# Reshaping a minibinder against an EthD domain protein

The target was an EthD domain-containing protein from Bacillus sp. OK048: MKTVSAINLELIKQYYALDHAKLVSECAEAMRMRRYILSHTLQGNNNIFLQSRDEEVTSYDGIAEVWWDSLEELNMALATPEGRAANKLLKEDESKFVDLSKTKFFFTEEHTII

The starting design was a minibinder of 69 residues: GKEVKLTIMPKSLADLVKDDPKKALEQAITLYESALKRPEKDEYLEETIKAMKELIEELKEMVKEEEAQ

The predicted pose of the binder on its target:
Amino acid sequence: MKTVSAINLELIKQYYALDHAKLVSECAEAMRMRRYILSHTLQGNNNIFLQSRDEEVTSYDGIAEVWWDSLEELNMALATPEGRAANKLLKEDESKFVDLSKTKFFFTEEHTII
Amino acid sequence: GKEVKLTIMPKSLADLVKDDPKKALEQAITLYESALKRPEKDEYLEETIKAMKELIEELKEMVKEEEAQ
């Protein structure tokens, strides 16, 4: 059975993550984004912490996180032509390298404990 | 209002290769065609295009072998 090169997949993933990050930076003002962070899953499923939770190896490559001062600020950005155009560009770019139908999007409110 | 965070948990091409190689092939072709349309191609992009061509050929072999089984 043929398999795919992990090196080639990683190269493609890294290129598009950087390319997408450039687009996010260009769109951030129009979208009123305050922070954007990409977190990549560390290689290796043998960490004793994860084993202690009986966790199966995750298939998630990482997460992206975006902050706004409020949902109102995001809604105001999307009410402008510039914000709508930026949002459309971001969505189109995302669809090139992720399966949007299986990607999870959700808003949270952070509460700092430590 | 209060500060909010959007969390995005993407299902990437790497995951799709495992779950649905035929759909992964379609998506890889789309990425490849998009890369070819870029007006300027630095060395990093050219290396990535080569990797995309290799990935597409590998995915074609996987799909072909699965259909033969």

Binding was never measured; every structure and outcome described here came from computational prediction.

The site had two main parts. The binder's single strand, residues 4 to 9, lay between two target strands, making backbone hydrogen bonds to A64, V66 and W68 on one side and K104, F106 and T108 on the other. Its three helices covered the target's N-terminal region, including V4, L9, I12, Y15 and Y16. Each variant was built on, and compared with, the current lead, initially the starting design.

## 1. Y44K and L45A

In the binder's third helix, Y44 rested on target L11 and Y15, and L45 on target Y15. Together, Y44K and L45A produced essentially no change in predicted binding. Both new side chains only grazed the target, but binder M52 now reached target Y15, perhaps compensating.

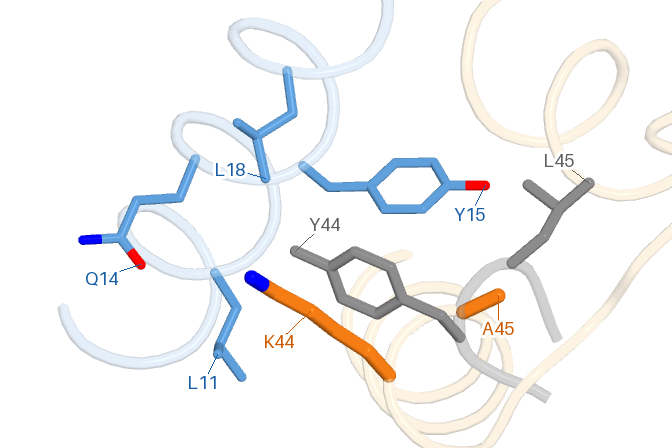
Y44K and L45A beside target L11, Q14, Y15 and L18, with old side chains gray, new ones orange and target residues blue. These views use one predicted model apiece and draw its polar contacts as dashes; the text counts only contacts that most of the models share.

## 2. K5R, K23A and Y44K

Binder K5, on the strand, formed salt bridges with target E65 and E110. K23, in the second helix, paired with target D99, and Y44 touched target L11 and Y15. The binder bearing all three substitutions was predicted to perform like the current lead. R5 preserved both salt bridges, whereas A23 lost its partner, suggesting that this ion pair was dispensable.

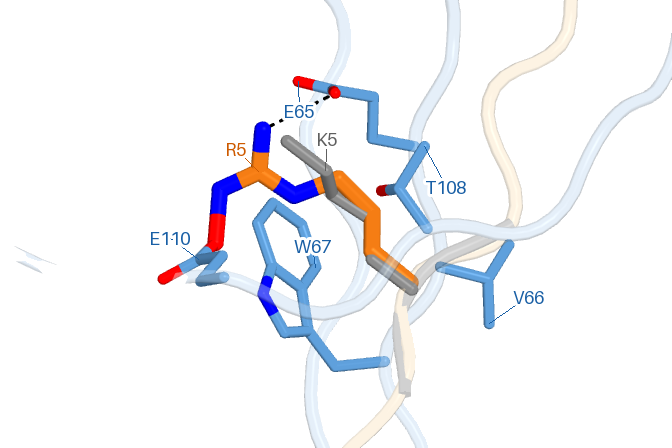
K5R beside target E65, W67 and E110.

## 3. K2N, Q27W and T48M

Binder K2 lightly touched the target around D69, second-helix Q27 skimmed target residues 95 to 98, and third-helix T48 lay against target I12 and Y15. After the substitutions, predicted affinity was about the same. W27 packed against target K96, F97 and V98, and M48 reached target Y16, so added contact alone did not ensure a gain.

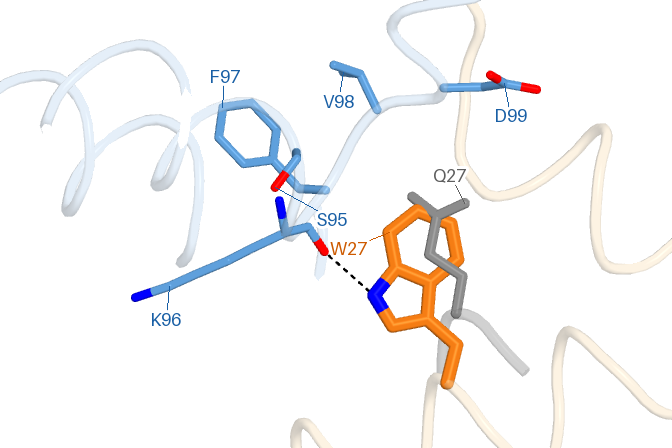
Q27W beside target K96, F97 and V98.

## 4. K5S, L6K and M9Y

All three substitutions fell in the binder's strand, where K5 paired with the target glutamates, L6 nestled among target W68, F105, F106 and F107, and M9 touched target Y60 and F106. The predicted change in binding was a large decrease. The binder could not be placed reliably. A charge at the aromatic site of L6 was a plausible cause, although it was not tested alone.

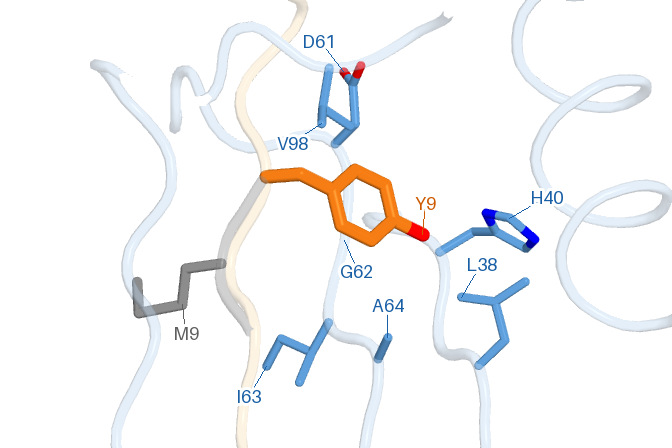
M9Y with target residues including D61, G62, I63 and A64.

## 5. K5R and L55F

Binder K5 bridged target E65 and E110, while L55, in the third helix, contacted target V4, L9 and I12. The variant performed like the current lead in the prediction. R5 again kept the salt bridges. F55 retained only target V4, and the binder's first helix lost some packing, with no evident penalty.

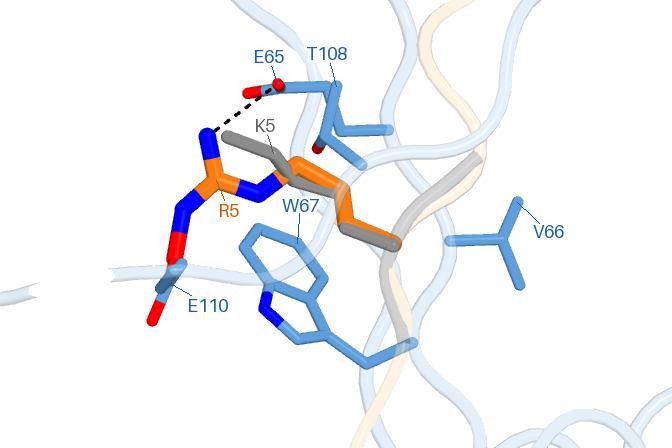
K5R with target E65, W67, T108 and E110.

## 6. K5Y, A51Q and L59P

Besides the salt-bridging K5, this variant altered two third-helix residues: A51, tucked against target N8 and I12, and L59, which brushed target V4. Afterward, predicted affinity was far lower, and no dependable binding arrangement emerged. Proline may have disrupted the helix, glutamine may have crowded a small space, and tyrosine removed a charge; their effects could not be separated.

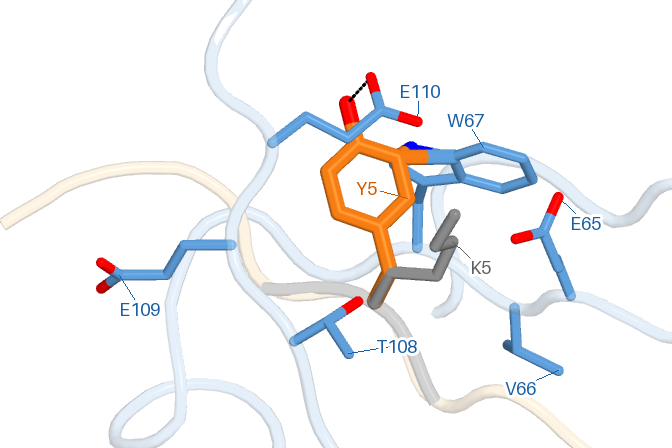
K5Y beside target E65, W67 and E110.

## 7. G1R and K2H

The binder's first two residues made only glancing contact around target D69 and S70. Substituting both gave no appreciable change in predicted binding. R1 found no stable partner and H2 remained peripheral, consistent with a terminus that contributed little.

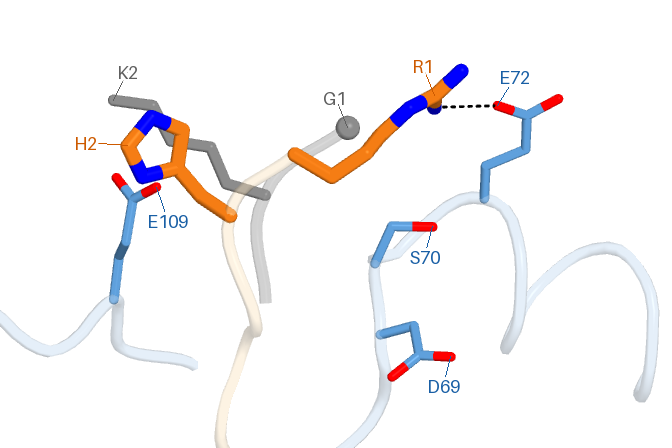
G1R and K2H near target D69, S70, E72 and E109.

## 8. L6N and K23L

Binder L6 occupied the aromatic patch around target W68 and F107, and K23 paired with target D99. The binder bearing L6N and K23L was predicted to underperform the current lead. Its placement was uncertain. Since variant 2 had tolerated losing K23, the likelier cause was a polar asparagine in a hydrophobic site.

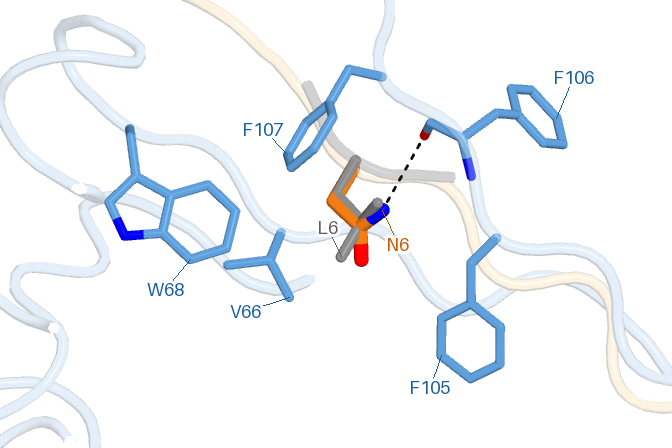
L6N among target V66, W68, F105, F106 and F107.

## 9. V4I, S12T and L16I

Binder V4, opening the strand, touched target S70 and L71. Loop residue S12 hydrogen-bonded to target D61, and first-helix L16 grazed target D99. After the substitutions, predicted affinity was higher, and this variant became the current lead.

I4 additionally reached target W68 and F107, T12 kept its hydrogen bond while touching target K13, and I16 settled against target D99. These conservative changes probably improved the fit, though none could be credited individually.

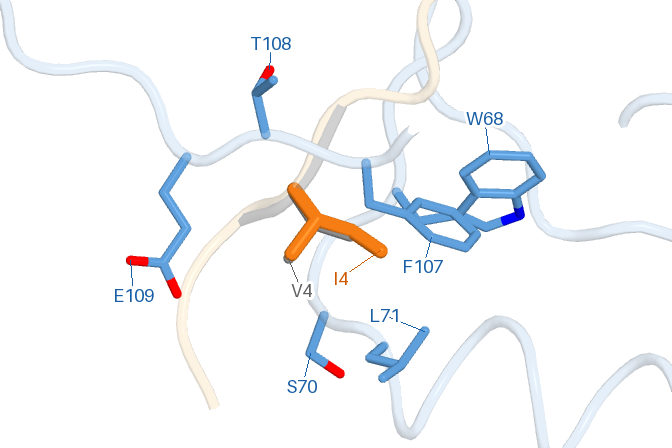
V4I beside target W68, S70, L71 and F107.

## 10. K5I, K11W and D19E

Binder K5 held its salt bridges, loop residue K11 hydrogen-bonded to target S59 and lay against target Y60 and K102, and first-helix D19 paired with target K102. The computed effect of replacing them was a large decrease in binding. The binder shifted, and all these salt bridges and the bond to target S59 disappeared. I5 and W11 still packed, suggesting that hydrophobic contact could not replace the polar interactions.

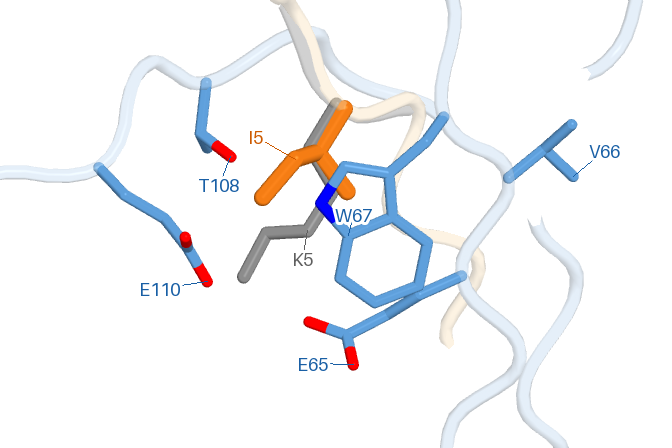
K5I beside target E65, W67 and E110.

## 11. K5R, M9I and K11G

Binder K5 faced the target glutamates, M9 lay on target Y60 and F106, and K11 reached target S59, Y60 and K102. This variant underperformed the current lead in the prediction. R5 and I9 preserved their predecessors' contacts, but G11 kept only backbone hydrogen bonds. Losing the lysine side chain, perhaps with added loop flexibility, was the likeliest explanation.

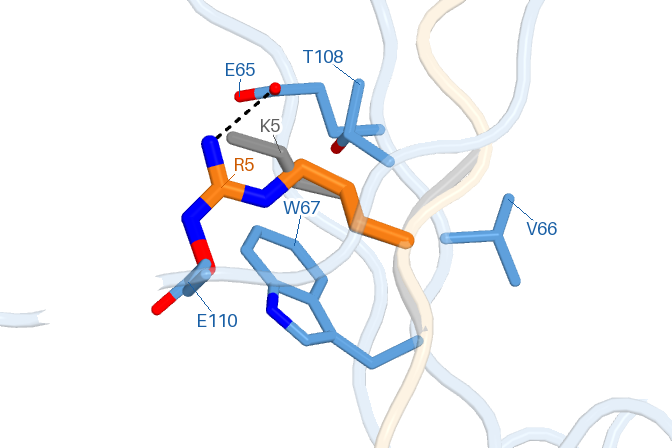
K5R alongside target E65, V66, W67 and E110.

## 12. K2I, I4L and E61K

Binder K2 skimmed the edge of the site, I4 fitted against target W68, S70, L71 and F107, and third-helix E61 touched target K2. After the substitutions, modelled affinity was far lower. I2 gained packing with target E109 and L4 with target L74, but the binder shifted and its E3 lost a backbone bond to target D69. K61 had no lasting contact. Leucine's different shape or repulsion between K61 and target K2 may have contributed.

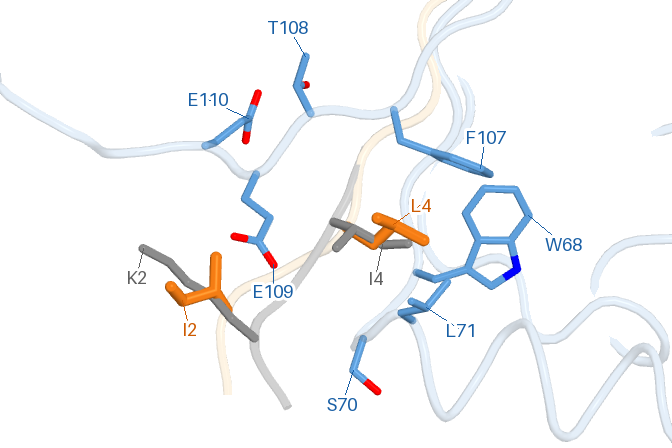
I4L and K2I near target W68, L71, F107 and E109.

## 13. S34D and T48V

Binder S34, in the second helix, had no stable target partner, and T48 sat against target I12 and Y15. The predicted change in binding was an increase, and both substitutions entered the current lead.

D34 formed a hydrogen bond to target Y16 and a salt bridge with target K96. V48, with a methyl in place of threonine's hydroxyl, added contact with target L11. Either the new polar links or the better hydrophobic match could have explained the gain.

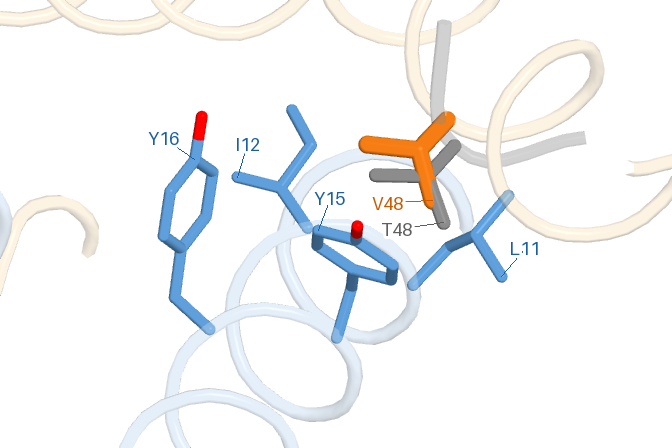
T48V beside target L11, I12, Y15 and Y16.

## 14. K11R, D34E and R38F

Binder K11 contacted target S59, Y60 and K102, D34 linked target Y16 and K96, and loop residue R38 bonded to target Y15 and D19. The binder bearing these substitutions was predicted to underperform the current lead. R11 retained the lysine's contacts, but E34 lost the bond to target Y16, and F38 merely brushed target Y15. The weakened polar network probably accounted for the decline.

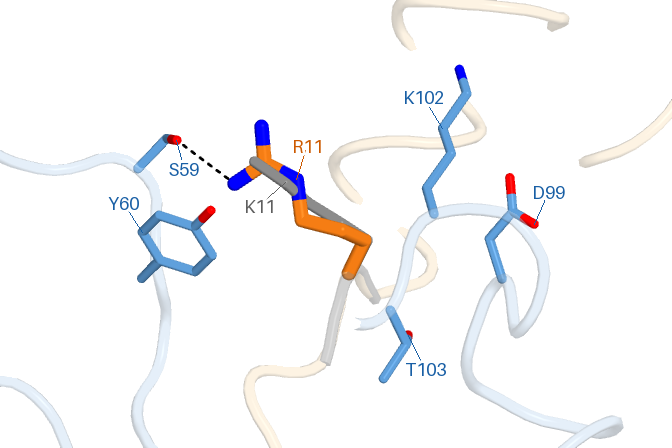
K11R beside target S59, Y60, D99, K102 and T103.

## 15. T12H, L45W and E65W

Binder T12 hydrogen-bonded to target D61, L45 rested on target Y15, and E65, late in the third helix, bonded to the backbone of target K2. After the substitutions, predicted affinity was lower. H12 packed among target K13, D61, F97 and V98, W45 scarcely reached target Y15, and W65 touched target M1. The added bulk apparently failed to repay the lost hydrogen bonds.

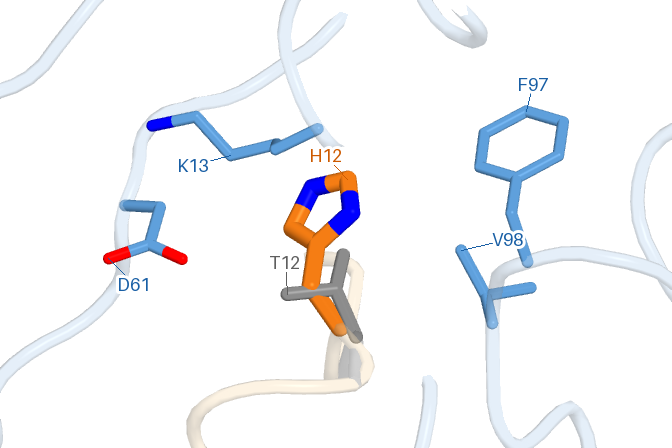
T12H among target K13, D61, F97 and V98.

## 16. M9P, Y44R and M62I

Binder M9 made a backbone hydrogen bond with target K104, Y44 contacted target L11 and Y15, and third-helix M62 touched target K2. The predicted change in binding was negligible. P9, lacking an amide hydrogen, lost the backbone bond but still lay on target Y60 and F106, which perhaps sufficed at the strand's end. R44 made little contact, while I62 added target T3.

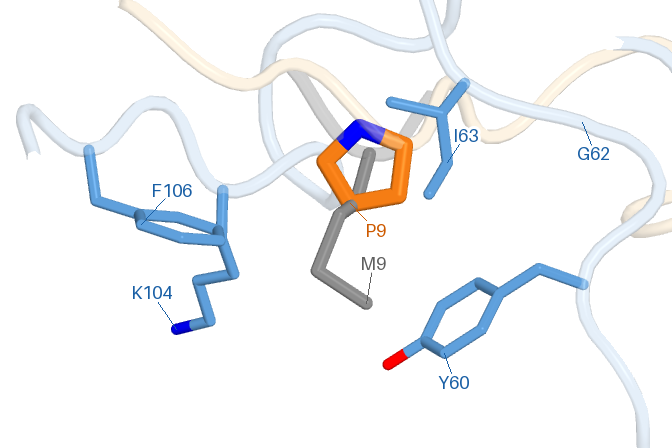
M9P beside target Y60, K104 and F106.

## 17. A35L, L55I and M62I

Binder A35, in the second helix, hardly reached target Y16. L55 contacted target V4, L9 and I12, and M62 touched target K2. The binder bearing these substitutions was predicted to outperform the current lead, and replaced it.

L35 packed against target Y15 and Y16, I55 exchanged target I12 for N8, and I62 added target T3. Filling the space beside the tyrosines was a plausible source of the gain, although A35L was never isolated.

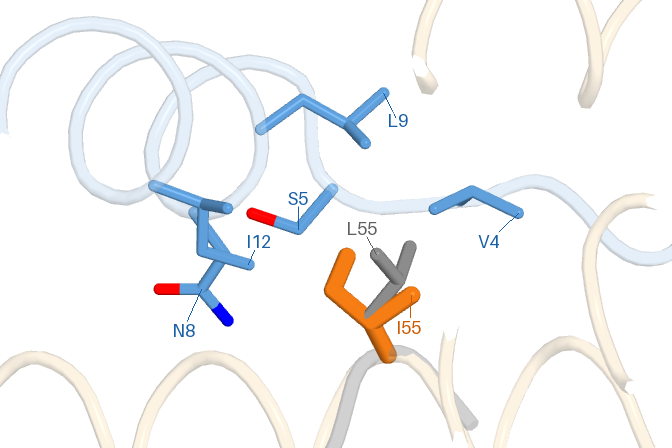
L55I beside target V4, N8, L9 and I12.

## 18. E3N, L31T and I55L

Binder E3, just before the strand, lay on target W67 and made a backbone bond with target D69. Second-helix L31 packed against target Y16 and K96, and I55 against target V4, N8 and L9. After the substitutions, predicted affinity was far lower.

N3 lost both the packing and the backbone bond, T31 traded packing on target K96 for a bond to its backbone, and L55 resumed its earlier contacts. Because earlier leads had carried L55, positions 3 and 31 were the stronger suspects.

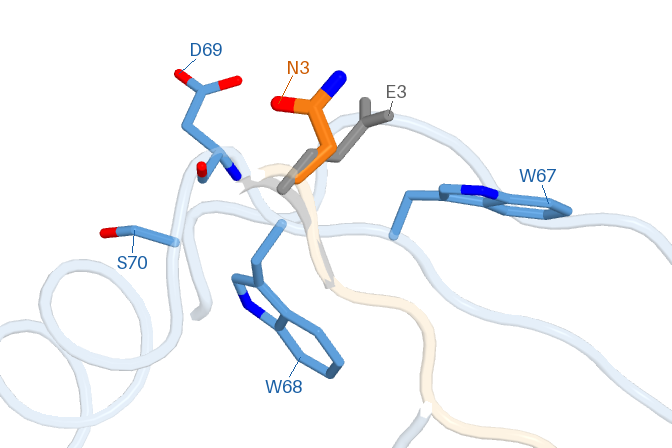
E3N beside target W67, W68, D69 and S70.

## The final design

Variant 17 was the best overall, carrying V4I, S12T, L16I, S34D, A35L, T48V, L55I and M62I. Its interface was modelled with confidence, and its predicted binding was far better than that of the starting design.

Its sequence was: GKEIKLTIMPKTLADIVKDDPKKALEQAITLYEDLLKRPEKDEYLEEVIKAMKEIIEELKEIVKEEEAQ

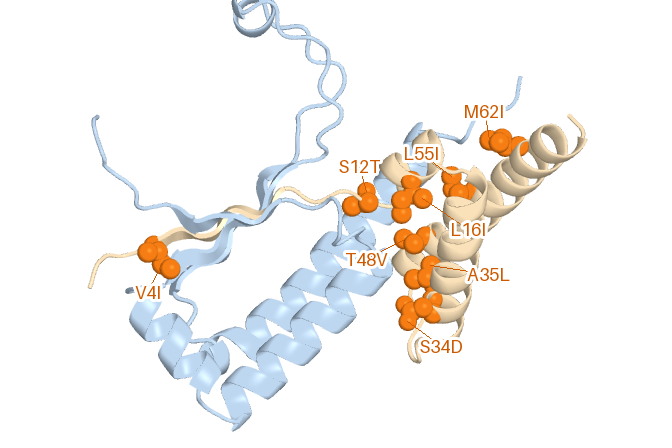
The final complex, with the target pale blue, the binder pale orange and side chains that differ from the start as orange spheres.

## What the target wants from a binder

The predictions favored a binder strand bonded along both edges, with isoleucine at position 4 and leucine at 6 against the target's aromatic residues, and lysine or arginine at 5 facing target E65 and E110. The best designs flanked this strand with E3, a long basic side chain at 11 and a small hydroxyl-bearing one at 12.

Against the target's N-terminal region, they favored aliphatic side chains at binder positions 31, 35, 48, 55 and 62, with alanine at 51. Around this packing, binder D34 linked target Y16 and K96, and binder R38 linked target Y15 and D19. Binder positions 1 and 44 were tolerant.

The predictions disfavored variants with polar residues at position 6, no positive charge at 5, glycine at 11, proline within the third helix, or bulky rings in place of hydrogen-bonding side chains. Since substitutions always came in groups, these preferences remained inferences, but every predicted gain added packing while preserving the strand's bonds and salt bridges.